Engineer: This site mixes exposed aromatic and aliphatic side chains with polar groups, so a binder must cover greasy surface while satisfying the hydrogen-bonding groups it buries.

The target is a RidA family protein: MSIEYVETGKAPEAFGPFSQATKSGGWVFTSGAMPLNPSDGSLISGGIAEQTRQTLKNLNSVLSEAGSSLSKVMLITVYLTNMEEFSEMNTVYGEFFSENCPARATVGVNALAKDAKVEMQAVALS

The starting design is a 65-residue minibinder: SLREQGEAIARTTKAEMEAAAPTPVEVEVTNIEVNDDPDLKIITLDFLVYEGDEEIPGRMSLDMS

Modelled complex:
């Protein structure tokens, strides 16, 4: 069984030696989606709420290219640089996941690329 | 260290995938690649998902710079 490498211009270009997602056997594994402008890869302005919204939009763009969607996510991992921002992140997250929500882990980390406040990785079915 | 963080992420990813899958699976992390350059800190996981008789390969990266 071989790996399909997923790439779309509707999400930020991968800035490093990795793909936006891999797909194999009906499973989709995304790399970390970040709060970047899809057109130029710049960090969007704003706080955790604005960054969470953009991150989920970017994640959905990658999933869509892979033949999936946010509704087919089984596991999402959220990385935050400041766990005190969890509640505000969670409010925006709830705009994208309202019924039959995926399993979720939220992890505090010291830093993320480009001084992002949030990064999300998903495992989904296609 | 970034290596230690990568190992923790691998353990969590394996456990969470095994718990979340709609069918019984086992996940084996086959490689943890750590790029720990001052300007580029990336953790990459290579893994296999065992589902029934299938071995499903996957790869994911996190940018920790």
């Amino acid at each position: 069984m071989s790996i399909e490498y997923v790439e779309t211009g509707k999400a930020p270009e991968a800035f490093g030696p990795f793909s936006q997602a891999t797909k194999s056997g009906g499973w989709v594994f995304t790399s970390g989606a970040m709060p970047l402008n899809p057109s130029d890869g710049s960090l969007i302005s704003g706080g955790i709420a604005e960054q969470t919204r953009q991150t989920l939009k970017n994640l959905n763009s990658v999933l869509s290219e892979a033949g999936s969607s946010l509704s087919k996510v089984m596991l999402i991992t959220v990385y935050l640089t400041n766990m005190e921002e969890f509640s505000e992140m969670n409010t925006v997250y709830g705009e994208f996941f309202s019924e039959n929500c995926p399993a979720r882990a939220t992890v505090g980390v010291n830093a993320l690329a480009k001084d992002a406040k949030v990064e999300m990785q998903a495992v989904a079915l296609s | 260290s970034l290596r230690e963080q990568g190992e923790a992420i691998a353990r969590t990813t394996k456990a969470e995938m095994e718990a979340a899958a709609p069918t019984p699976v086992e996940v084996e992390v086959t490689n943890i690649e750590v790029n720990d350059d001052p300007d580029l800190k990336i953790i990459t996981l290579d893994f296999l998902v065992y589902e029934g008789d299938e071995e499903i390969p996957g790869r994911m990266s996190l940018d920790m710079s």

What kind of evidence do we have?

Analyst: The structures and outcomes are all computed, with no measured affinity behind them. Each variant is compared with the incumbent, the best design so far.

Engineer: The binder's T13, in helix 1, has no steady partner on the target. What does T13Q do?

Analyst: It is predicted to be beneficial and becomes the incumbent. Q13 hydrogen-bonds to target T77 and Q121, probably because its longer side chain reaches polar groups that threonine cannot. Binder D63 also gains a backbone hydrogen bond with target A113.

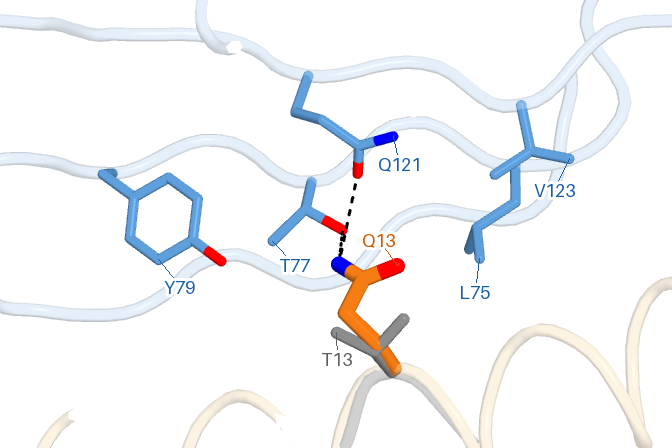
T13Q is shown with the old side chain gray, the new one orange, and target residues including T77 and Q121 blue. Throughout, dashed lines are the polar contacts of just the one model drawn; a bond that most other predictions lack is treated as absent in the text.

Engineer: Binder loop residue A21 grazes target W27 and M74. What about A21V?

Analyst: That is predicted to be strongly damaging. Valine rests against both residues, but binder P22 loses target M74, suggesting that the added bulk displaces its neighbor.

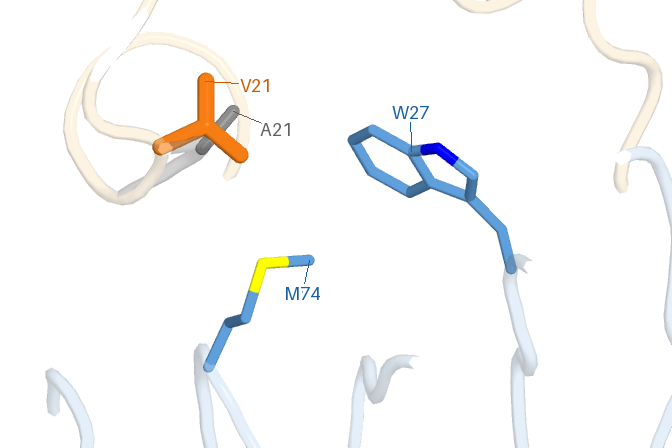
A21V is shown beside target W27 and M74.

Engineer: In strand 3, binder L62 lies against target Y79. How does L62G fare?

Analyst: It is predicted to be deleterious. Glycine only brushes target G32 and E119. Binder M64 shifts from target V109 to Y79, while binder I9 loses Y79 and the backbone bond to target A113 disappears. Leucine may organize the surrounding packing.

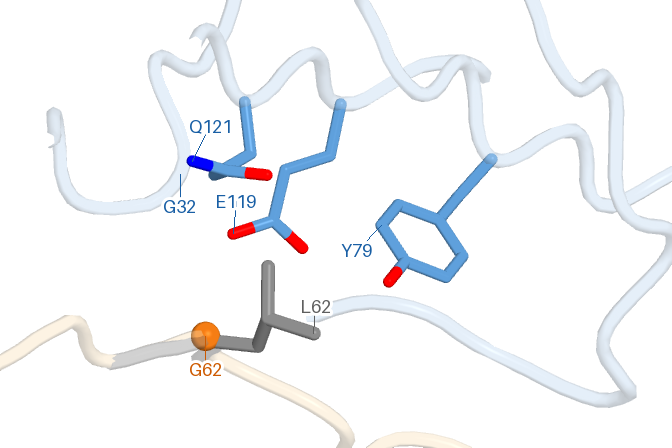
L62G appears with target G32, Y79, E119 and Q121.

Engineer: Binder R59, on the same strand, hydrogen-bonds through its backbone to target T22. And R59N?

Analyst: The substitution is predicted to be damaging. Asparagine keeps that bond, so the contacts do not explain the result.

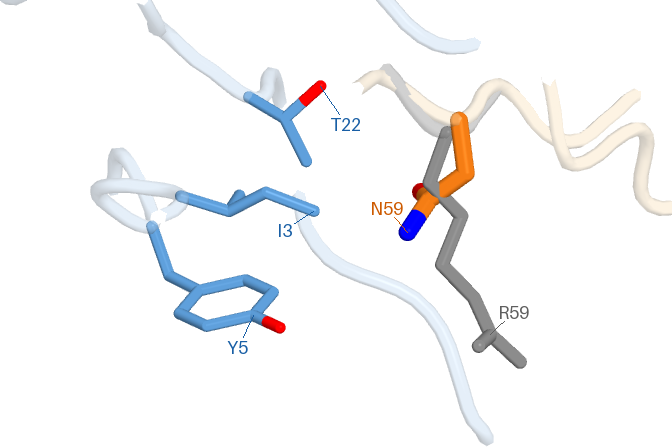
R59N is shown near target I3, Y5 and T22.

Engineer: E54R reverses a charge in strand 3, where the glutamate just skims target M1. What happens?

Analyst: This variant is predicted to be advantageous and is carried forward. R54 lies along M1 and hydrogen-bonds to the backbone of target G25. Arginine's reach and donor groups apparently outweigh the loss of binder E51's hydrogen bond to target W27.

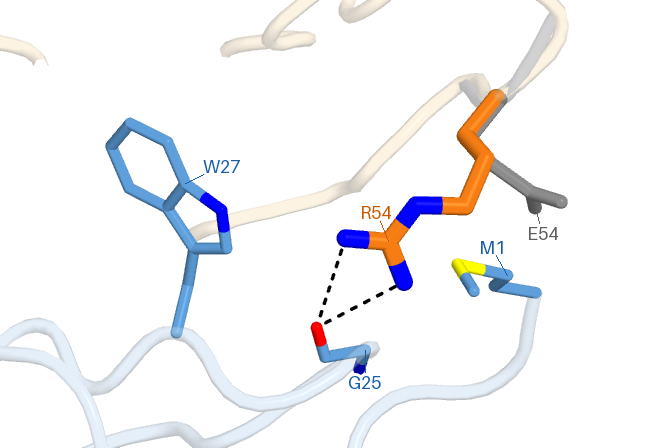
E54R appears with target M1, G25 and W27.

Engineer: Binder E16, in the helix, sits against target L75 and A105. What does E16K do?

Analyst: It is predicted to be severely deleterious, and no reliable bound arrangement emerges. Lysine's positive charge or extra length may suit this spot poorly, but there are no dependable contacts to check.

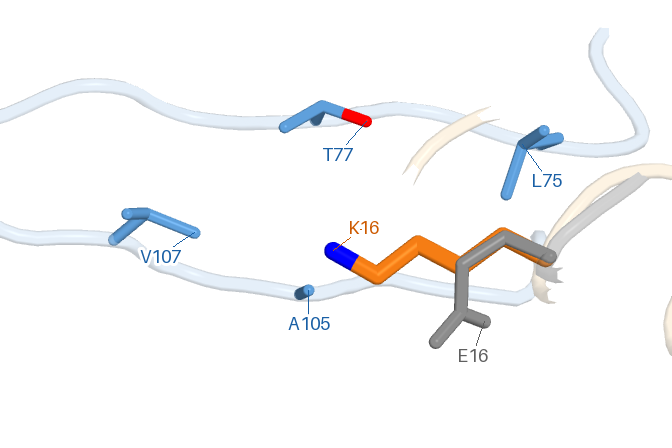
E16K is shown with target L75, T77, A105 and V107.

Engineer: Binder E51, in strand 2, now has only a glancing contact with target W27. What about E51F?

Analyst: Phenylalanine is predicted to be highly damaging. The binder cannot be placed with confidence, leaving the cause unclear. A nearby tryptophan evidently does not guarantee useful aromatic stacking.

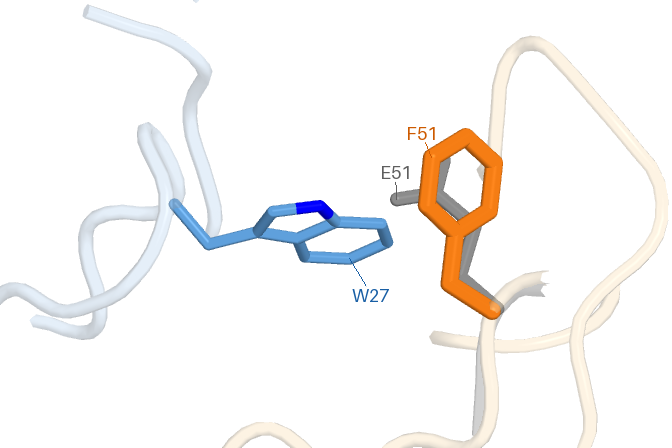
E51F is overlaid on the earlier design's pose beside target W27.

Engineer: The binder's helical A20 lightly touches target M74, L75 and A103. How does A20I compare?

Analyst: It is predicted to be strongly deleterious. Isoleucine engages M74 and L75, but binder E16 loses target A105 and binder I56 loses target F29. The larger side chain may wedge the surfaces apart.

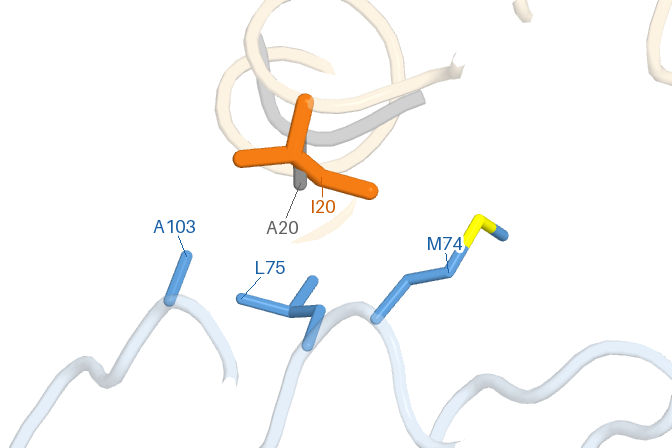
A20I appears among target M74, L75 and A103.

Engineer: E55D shortens a strand 3 side chain that scarcely reaches target M1. Does it matter?

Analyst: The change is predicted to be neutral, and the incumbent stays. Aspartate is just as peripheral and keeps the charge, which probably explains the indifference.

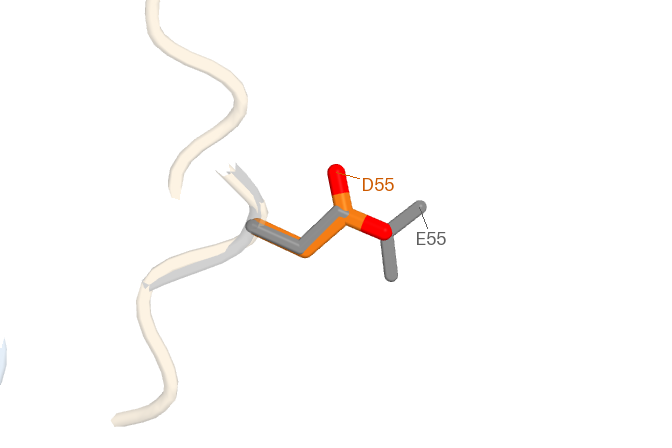
E55D is shown with no target residue close enough to draw.

Engineer: What about A20M, an unbranched replacement for that alanine at the edge of target M74, L75 and A103?

Analyst: Methionine is also predicted to be very damaging. It settles against A103, and binder E16 again loses target A105. With both branched and flexible replacements failing, size is the likely problem.

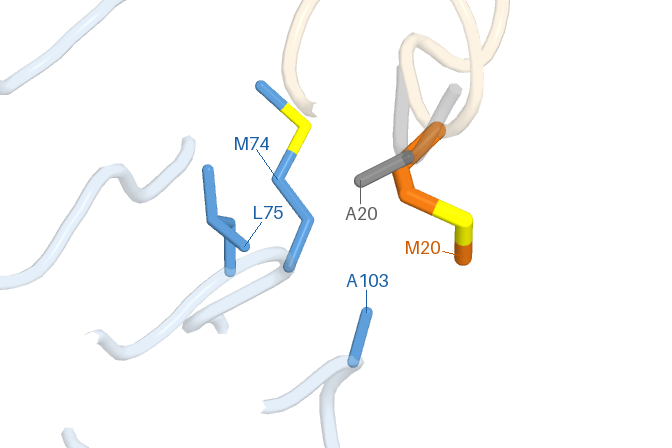
A20M is shown with target M74, L75 and A103.

Engineer: Binder V49, in strand 2, nestles against target W27 and F29. What does V49I do?

Analyst: It is predicted to be sharply deleterious. Isoleucine keeps both rings in contact, but binder M17 and I56 lose F29. This cluster seems too closely fitted to accept even an extra carbon.

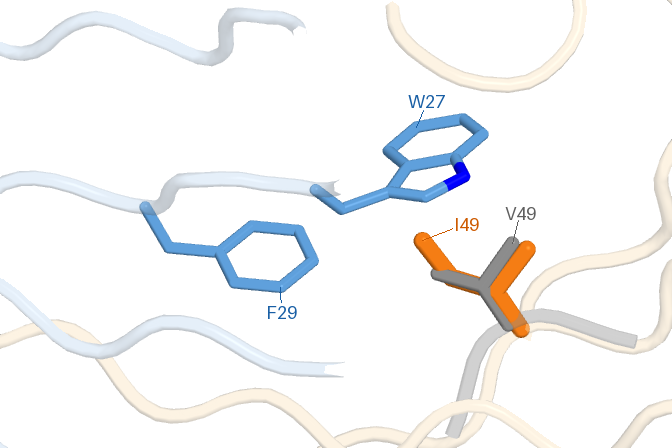
V49I appears beside target W27 and F29.

Engineer: In strand 3, binder D63 contacts target A113, and its backbone hydrogen-bonds to target E119. And D63T?

Analyst: Predicted to be beneficial, it joins the incumbent. Threonine keeps the backbone bond to E119, adds a side-chain bond to it, and meets target F15 and F18. Binder M64 gains a backbone bond with target A113, which binder S65 releases. Replacing a carboxylate near E119 plausibly relieves repulsion, while threonine's methyl suits the rings.

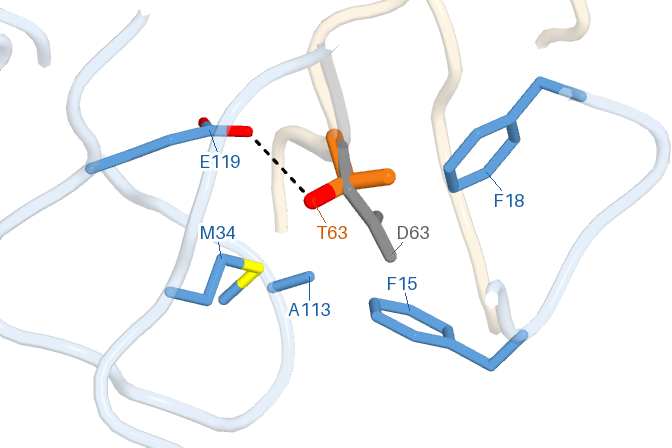
D63T is shown with target F15, F18, A113 and E119.

Engineer: Binder Q13 hydrogen-bonds to target T77 and Q121. What follows from Q13E?

Analyst: Glutamate is predicted to be tolerated, with no clear gain, so Q13 stays. The T77 bond survives, the Q121 bond goes, and binder I42 picks up target P17. Reaching T77 may be what matters most here.

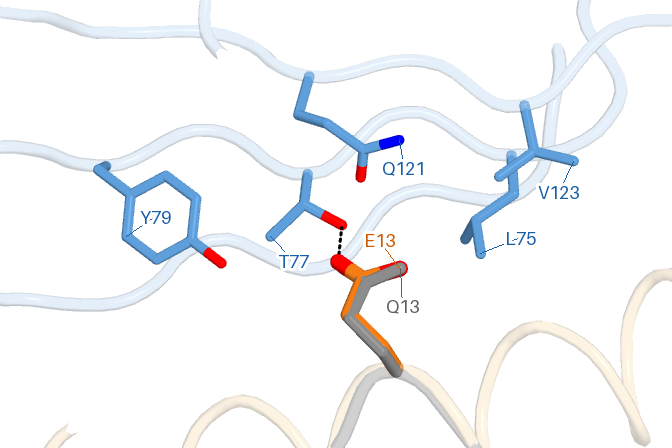
Q13E appears near target T77, Y79 and Q121.

Engineer: E16V puts a hydrophobic residue where glutamate meets target L75 and A105. How does it fare?

Analyst: It is predicted to be deleterious. Valine retains L75 but not A105, and new contacts elsewhere with target P17 and F29 do not compensate. It is probably too short, and its branching is less suited to a helix.

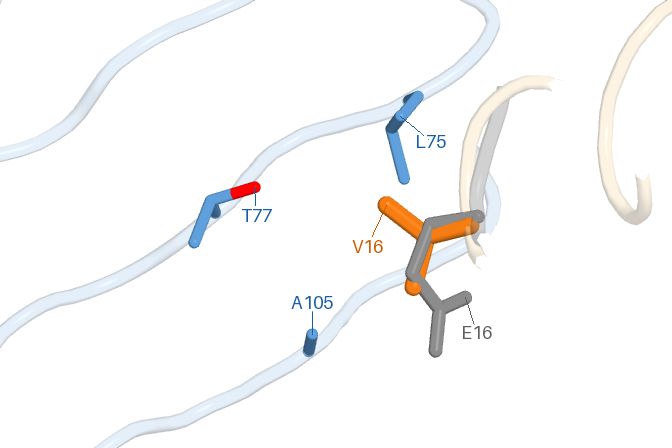
E16V is shown with target L75, T77 and A105.

Engineer: Next door in the binder helix, M17 rests on target F29 and V123. What about M17R?

Analyst: Arginine is predicted to be severely damaging, leaving no trustworthy model of the complex. The likely cost is burying a charge against hydrophobic surface.

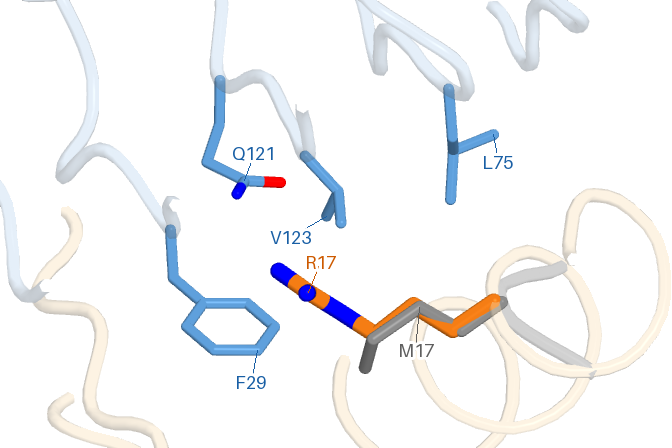
M17R is overlaid on the earlier design's pose near target F29, L75, Q121 and V123.

Engineer: Binder I56, in strand 3, spans target M1, S24, W27 and F29. What does I56L do?

Analyst: It is predicted to be neutral and is not adopted. Leucine keeps only M1 and W27, but new backbone hydrogen bonds, from binder E55 to target M1 and binder P57 to target S24, may offset the loss.

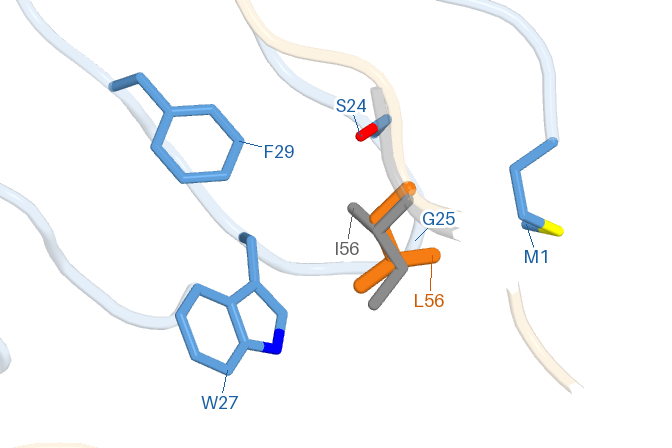
I56L appears with target M1, S24, W27 and F29.

Engineer: F47W enlarges a strand 2 ring that leans on target F29. What is the result?

Analyst: Tryptophan is predicted to be tolerated, without displacing the incumbent. It still meets F29, while gains and losses elsewhere seem to cancel. Binder P22, for example, trades target M74 for L125.

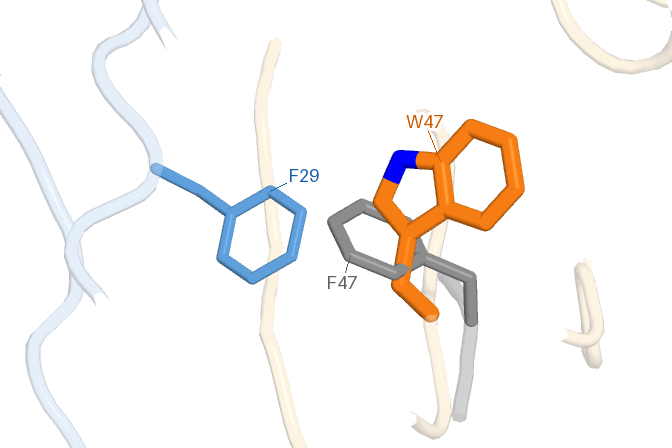
F47W is shown beside target F29.

Engineer: And E16Q, which removes the charge from the glutamate lying on target L75 and A105?

Analyst: That is predicted to be neutral, so E16 remains. Glutamine preserves both contacts. Taken with the lysine and valine variants, this suggests that shape matters here and negative charge is dispensable.

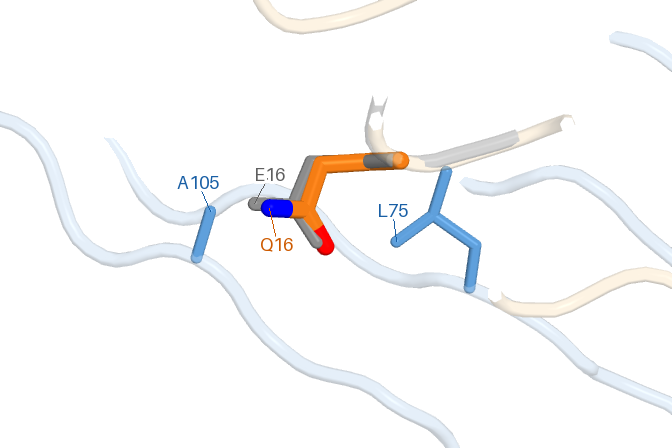
E16Q appears with target L75 and A105.

Engineer: Which design comes out best overall?

Analyst: The incumbent carrying T13Q, E54R and D63T. Together they are predicted to be strongly advantageous over the start, with a confidently modelled interface.

Its sequence is: SLREQGEAIARTQKAEMEAAAPTPVEVEVTNIEVNDDPDLKIITLDFLVYEGDREIPGRMSLTMS

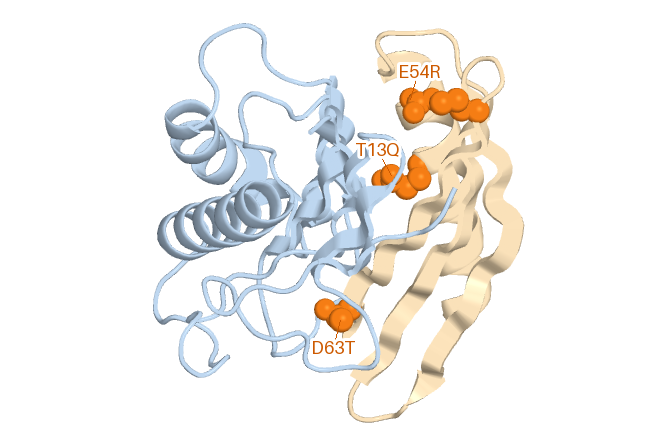
The final complex is shown with the target pale blue, the binder pale orange, and the side chains changed by T13Q, E54R and D63T as orange spheres.

Engineer: So what does this target want from a binder?

Analyst: The predictions favor a closely fitted hydrophobic cluster, with binder M17, F47, V49 and I56 covering the patch around target W27 and F29, plus binder L62 against target Y79. Positions 47 and 56 allow a similar side chain.

Around that packing, they favor polar groups that reach specific partners: glutamine or glutamate at binder position 13 for target T77, arginine at 54 for the backbone of target G25, and threonine at 63 for target E119 and the neighboring phenylalanines. Binder position 16 suits glutamate or glutamine.

They disfavor extra bulk at binder positions 20, 21 and 49, lysine or valine at 16, arginine at 17, phenylalanine at 51, asparagine at 59 and glycine at 62. Where the fit is already close, they favor keeping a small side chain over adding packing at its neighbors' expense.